A tryptophan on a β-strand marks this site on PhnG, a protein of the phosphonate C-P lyase system from Bacillota. Nonpolar strand residues lie around it, and a nearby helix adds acidic and basic side chains.

Target sequence: MNEEHLRTILHRVNNGILSQLARSVLAASPEVRVIKPPQVGLVMMQARETVENEPFNLGEVLVTECTVALGEATGWGCCLGDDPERAYHLAVLDLALHLGVGPVDGIRAALLAEEERILREDGAEFANIARSRVQFEVLG

Starting design, an 87-residue helical minibinder: NFLEEFFEKLLASIYKEARERMKRMKVKDEEEIEKYLKKMKEEAIKFAEKMFNDEEFNKRPIKDKIAVMIIELLYIAQKYEQKAANQ

The binder's fourth helix lay across target Trp76 and its neighbors, while its first helix met the stretch around target Met45. Structures and binding effects alike were computed, not measured, and may be mistaken. Each variant made two substitutions in the binder and was compared with the working design, initially the starting sequence.

The first variant changed Ser13 to Ala and Ile71 to Leu. Ser13 had hydrogen-bonded to the target's Met44 backbone, and Ile71 had rested against target His11, Trp76 and Cys78. The variant ranked worse and was dropped. Alanine lacked the bonding hydroxyl, and leucine traded Trp76 for target Cys79 and Leu80. Either change could have loosened the fit.

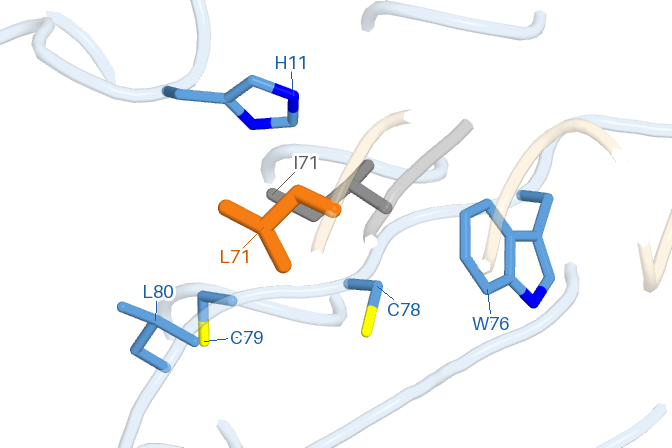
Ile71 to Leu beside target His11, Trp76, Cys78 and Leu80, with the old side chain gray, the new one orange and target residues blue. The close-ups each come from a single predicted structure, whose polar contacts are dashed; the text follows the consensus of the predictions, so the two can differ.

Glu5 to Trp was paired with Arg60 to Glu. Glu5 had sat near the like-charged target Glu49, and Arg60 had hydrogen-bonded to target Thr8. The predicted loss was large. Trp5 reached target Ala47 and Glu60 formed a salt bridge with target Arg12, but the fourth helix lost contacts with Thr8, His11 and Trp76, which may have outweighed those gains.

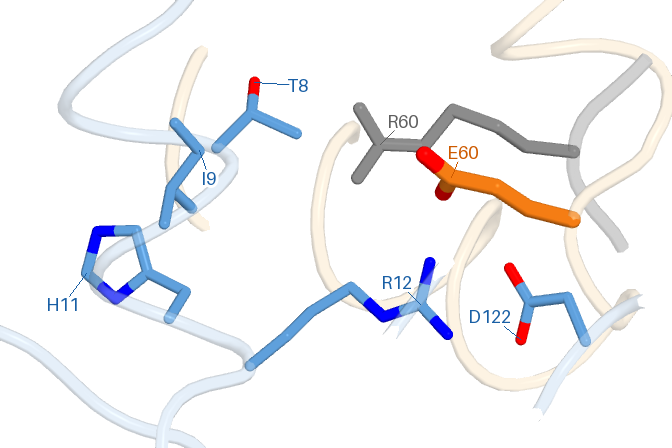
Arg60 to Glu near target Thr8, His11 and Arg12.

Lys50 to Glu and Ile70 to Ala altered a salt bridge to target Glu4 and a nonpolar contact with target Val61. Predicted affinity decreased sharply. Neither new residue kept a stable contact, and the binder shifted. An acid facing Glu4 and a side chain too short to reach Val61 were both plausible causes.

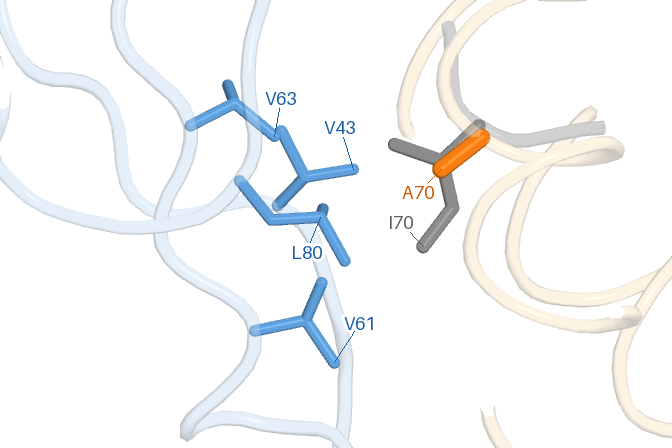
Ile70 to Ala near target Val43, Val61, Val63 and Leu80.

Arg60 to Ser came with Gln78 to Asn, shortening the residues that met target Thr8 and Trp76, respectively. This variant ranked far worse. Ser60 hydrogen-bonded to target Arg12 and Asp122, and Asn78 still touched Trp76. However, the binder moved and its Ile71 and Leu74 both left the tryptophan, possibly the costlier change.

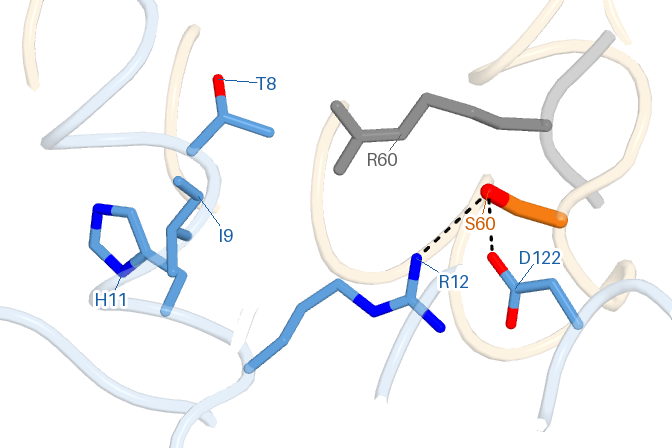
Arg60 to Ser near target Thr8, Arg12 and Asp122.

Arg60 to Ser was then combined with Glu17 to Arg, at a first-helix position that had only grazed target Leu42. The pair was predicted to improve binding and became the working design. Arg17 hydrogen-bonded to the Leu42 backbone and formed a salt bridge with target Glu65, as did binder Arg21. Ser60 made little contact. Since that serine had also appeared in a much poorer variant, Arg17 was the likelier source of the gain.

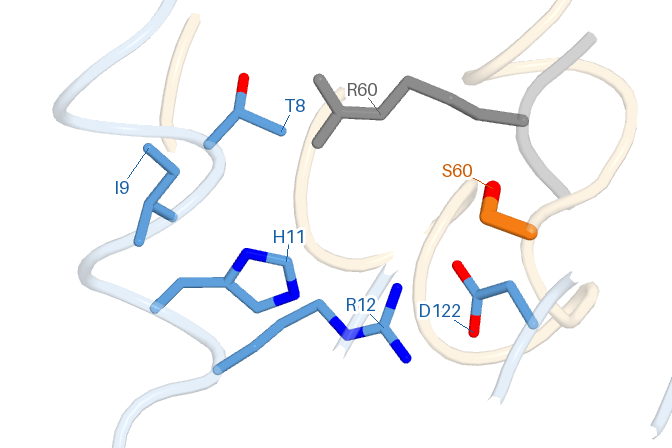
Arg60 to Ser beside target Thr8, His11, Arg12 and Asp122.

Next came Lys50 to Leu and Ala67 to Ser. The lysine had paired with target Glu4, and the alanine had nestled against target His11 and Leu80. The modelled interaction became much weaker. The binder shifted, Leu50 met target Phe136, and Ser67 only brushed Leu80. The missing salt bridge or a hydroxyl beside nonpolar surface could have been responsible.

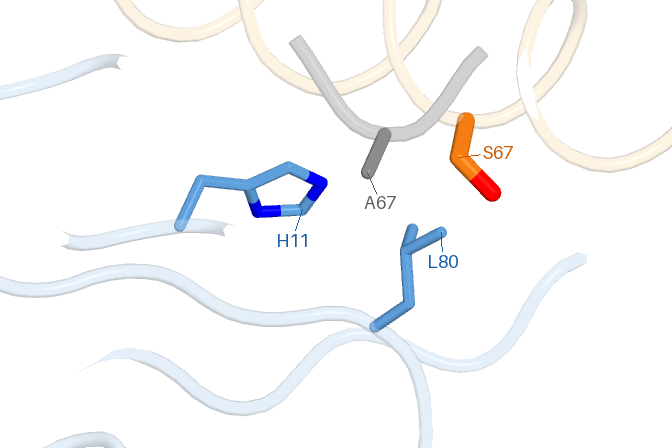
Ala67 to Ser beside target His11 and Leu80.

Glu56 to Ile and Leu74 to Arg replaced a residue touching target Leu119 and one seated among target Val43, Val63 and Trp76. The variant ranked far worse, and its position on the target could not be modelled reliably. Burying a charge in that hydrophobic patch would be costly, so Arg74 was the main suspect.

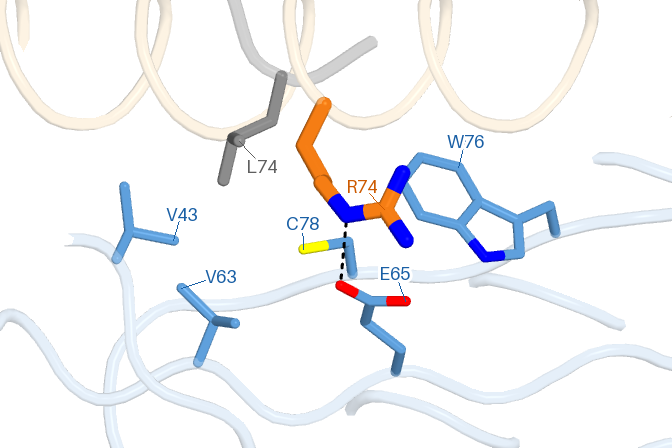
Leu74 to Arg near target Val43, Val63 and Trp76.

Arg21 to His accompanied Asp64 to Ser. Arg21 had paired with target Glu65, while Asp64 had a salt bridge to target Arg12 and a hydrogen bond to target His11. A large predicted loss followed. His21 made no lasting contact and Ser64 scarcely reached Arg12, suggesting that one or both charge pairs mattered.

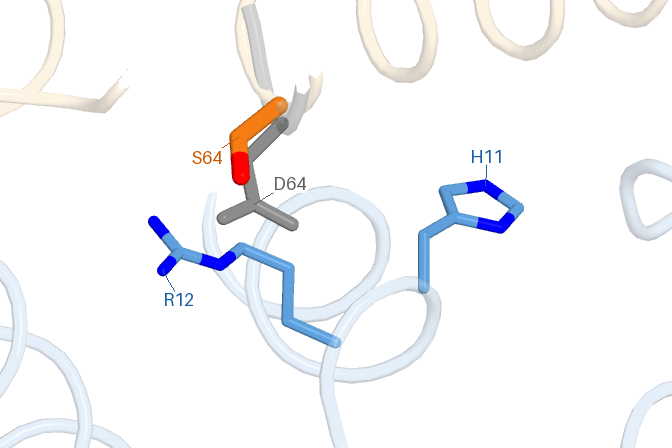
Asp64 to Ser beside target His11 and Arg12.

The same partners of Glu65 and Arg12 were changed again, Arg21 to Ile and Asp64 to Thr. Predicted affinity fell steeply. Ile21 was disengaged, Thr64 only skimmed target Thr8 and Arg12, and binder Arg17 lost its backbone hydrogen bond. These neutral side chains apparently could not stand in for the charges.

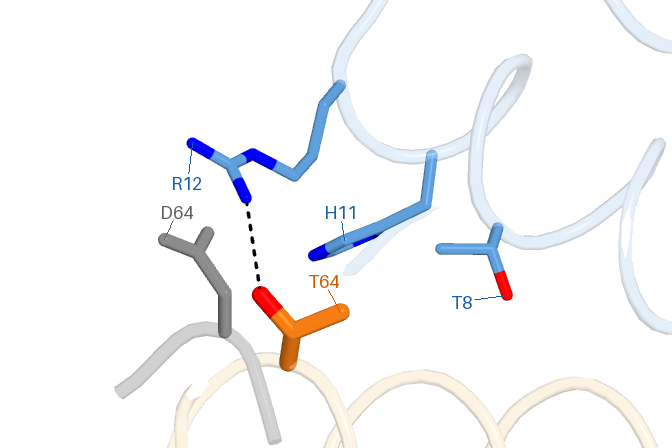
Asp64 to Thr beside target Thr8, His11 and Arg12.

Phe6 to Gly and Asp64 to Trp affected the contacts with target Met45 and with target His11 and Arg12. The pair was predicted to impair binding severely. Gly6 gave up Met45, Trp64 leaned on Arg12 without balancing its charge, and the binder shifted. Glycine may also have destabilized the first helix.

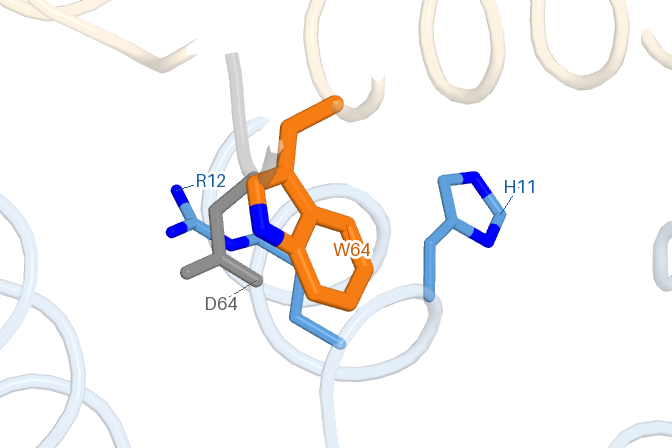
Asp64 to Trp beside target His11 and Arg12.

Tyr75 to Trp and Gln78 to Leu changed two neighbors of target Trp76, the tyrosine having also lain against target Arg7. The variant ranked far worse, with no dependable placement of the binder. Without reliable contacts, the cause remained unclear.

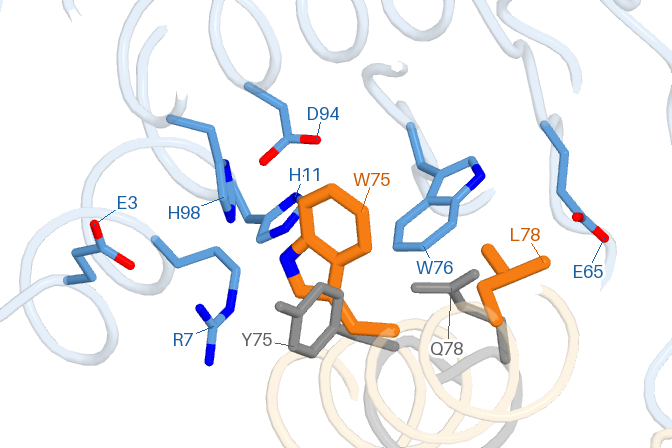
Tyr75 to Trp and Gln78 to Leu near target Arg7, His11 and Trp76.

On the second helix, Phe47 to Arg was made with Lys50 to Arg. Both faced target Glu4, the phenylalanine through packing and the lysine through a salt bridge. Predicted affinity increased, and both substitutions entered the working design. Each arginine formed a salt bridge with Glu4. The added charge pairing probably outweighed Arg47's closeness to target Arg7 and the loss of binder Asp64's hydrogen bond to His11.

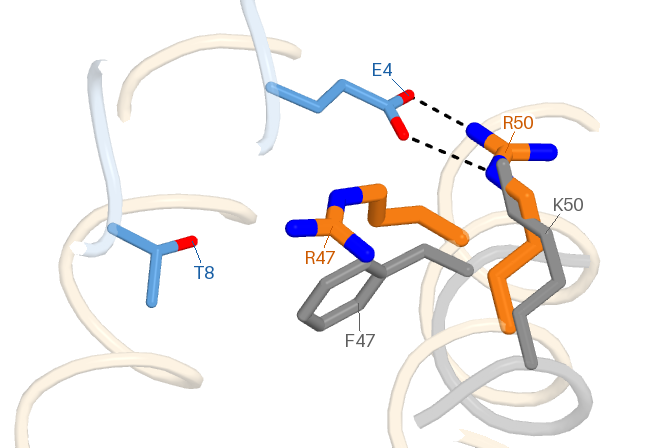
Phe47 to Arg and Lys50 to Arg near target Glu4 and Thr8.

Asp64 to Tyr and Glu72 to Ile replaced the acids paired with target Arg12 and Arg7, respectively. The modelled interaction weakened greatly. Tyr64 still lay against Arg12, but Ile72 held no contact. Leaving these target arginines without their opposite charges was the likely cost.

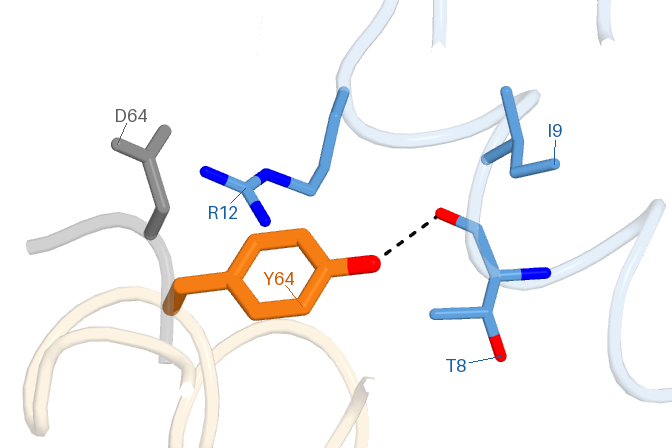
Asp64 to Tyr near target Thr8, Ile9 and Arg12.

Tyr36 to Met, at a position without a regular target contact, was joined by Arg47 to Leu, at a partner of target Glu4. The result was a predicted loss. Met36 also stayed clear of the target, and Leu47 hardly met Glu4. That pointed to the lost salt bridge, although Met36 could have affected the binder's own fold.

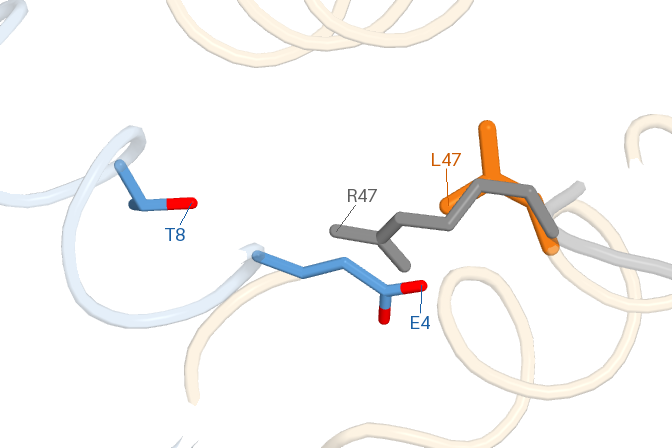
Arg47 to Leu near target Glu4 and Thr8.

Ser13 to Ala returned, now with Asp54 to Ser in a loop that position 54 did not link to the target. Ser13 had bonded to the target's Met44 backbone and touched Met45. The ranking was essentially unchanged, and the working design stayed. Ala13 kept the Met45 contact and Ser54 made none. The hydrogen bond seemed dispensable here, casting suspicion on Leu71 in the first variant.

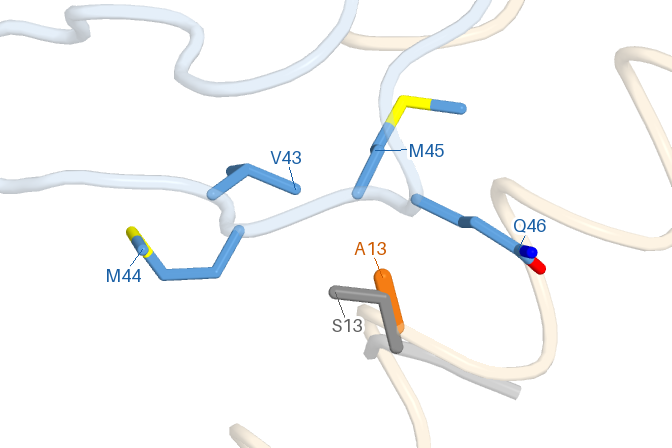
Ser13 to Ala beside target Met44 and Met45.

Lys9 to Glu was tried with Glu56 to Tyr. Lys9 had lightly touched target Met45, Gln46 and Arg48, while Glu56 lay against target Leu119 near the like-charged Glu115. Predicted affinity held about level, and neither substitution was kept. Glu9 remained marginal, and Tyr56 spread over target Thr8, Glu115, Ile118 and Leu119. The contacts did not explain why broader packing brought no gain.

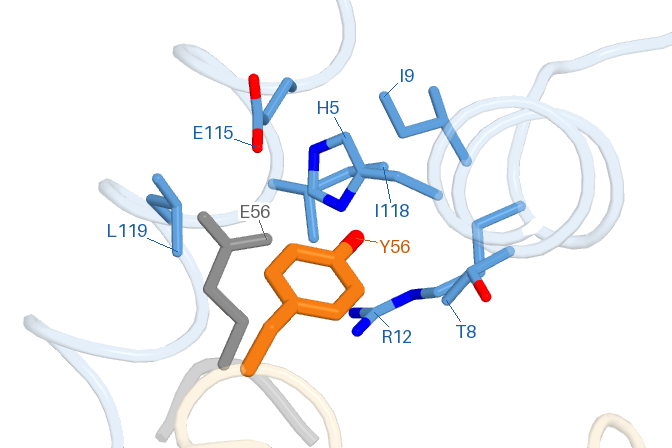
Glu56 to Tyr among target Thr8, Glu115, Ile118 and Leu119.

Ile14 to Met and Leu74 to Phe changed a residue grazing target Val43 and the one seated among Val43, Val63 and Trp76. The variant ranked worse. Met14 lost contact, while Phe74 extended to target Glu65 and Cys78. Binder Arg21 parted from Glu65 and binder Ile71 from Cys78, so the ring may have crowded its neighbors.

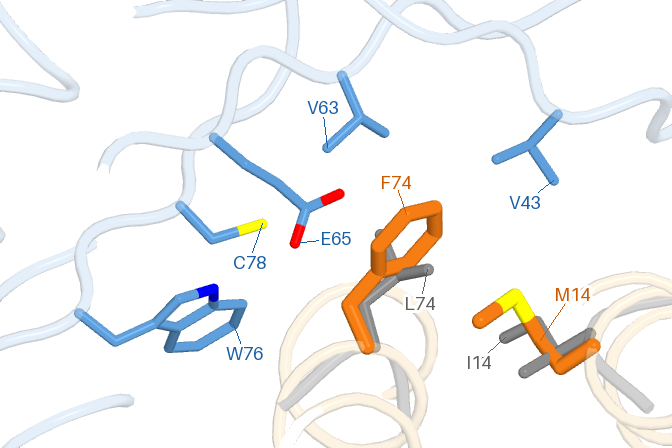
Leu74 to Phe and Ile14 to Met, with target Val43, Val63, Glu65, Trp76 and Cys78.

Asp64 to Trp, at the partner of target Arg12, was combined with Leu74 to Ile in that same hydrophobic patch. The predicted loss was large. Ile74 kept the leucine's partners, whereas Trp64 lay against target His11 and Arg12 with no salt bridge. As in the other variants at position 64, the missing acid was the likelier cause.

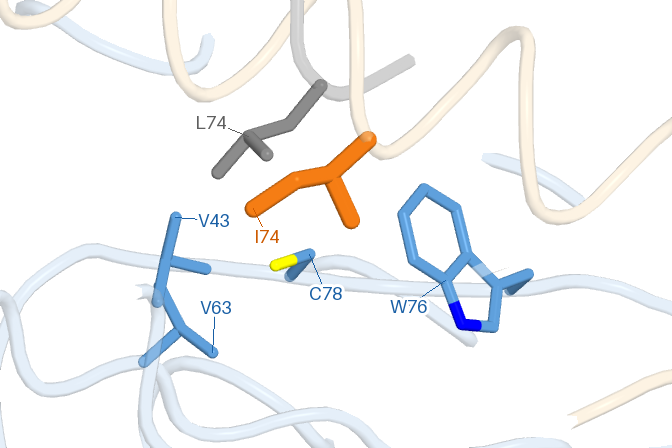
Leu74 to Ile among target Val43, Val63, Trp76 and Cys78.

Lys9 to Arg and Glu56 to Gln revisited the light contact near target Arg48 and the residue beside target Glu115 and Leu119. The modelled interaction stayed about as strong, and the variant was set aside. Arg9 lay against the like-charged Arg48, while Gln56 kept Leu119 and shed its clash of charge with Glu115. These effects may have been small or cancelled out.

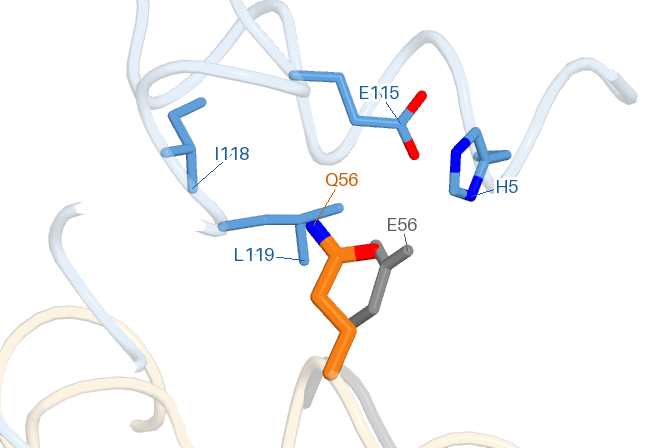
Glu56 to Gln near target Glu115, Ile118 and Leu119.

The best design overall carried Glu17 to Arg, Phe47 to Arg, Lys50 to Arg and Arg60 to Ser. It ranked better than the start, and its interface was predicted with confidence.

Final sequence: NFLEEFFEKLLASIYKRARERMKRMKVKDEEEIEKYLKKMKEEAIKRAERMFNDEEFNKSPIKDKIAVMIIELLYIAQKYEQKAANQ

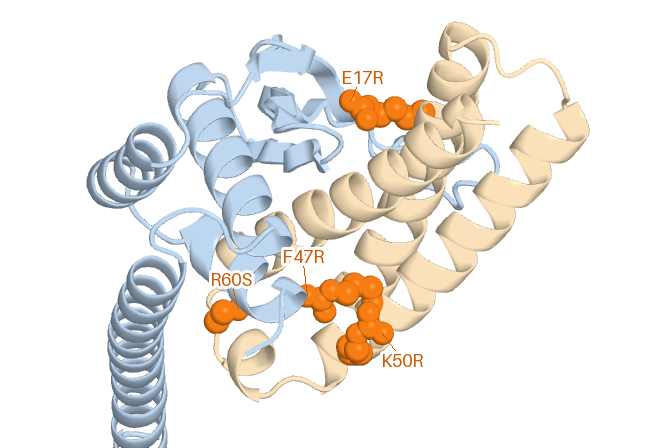
The final complex, with the target pale blue, the binder pale orange and side chains differing from the start as orange spheres.

The predictions favored a hydrophobic center bordered by matched charges, although paired substitutions left individual contributions uncertain. Binder Ala67, Ile70, Ile71 and Leu74 covered the target's nonpolar strands, Tyr75 and Gln78 flanked target Trp76, and Phe6 and Leu10 held target Met45. Around them, the favored design offered arginines at 17 and 21 to target Glu65, arginines at 47 and 50 to target Glu4, Asp64 to target Arg12 and Glu72 to target Arg7.

Binder positions 9, 13, 54 and 56 appeared tolerant, and position 60 did not require arginine. The predictions argued against replacing Asp64 with a neutral residue, since every such variant ranked far worse. They also disfavored removing the positive charges facing Glu4 and Glu65, shrinking Ile70 or Phe6, and putting a charge or a bulky ring at position 74.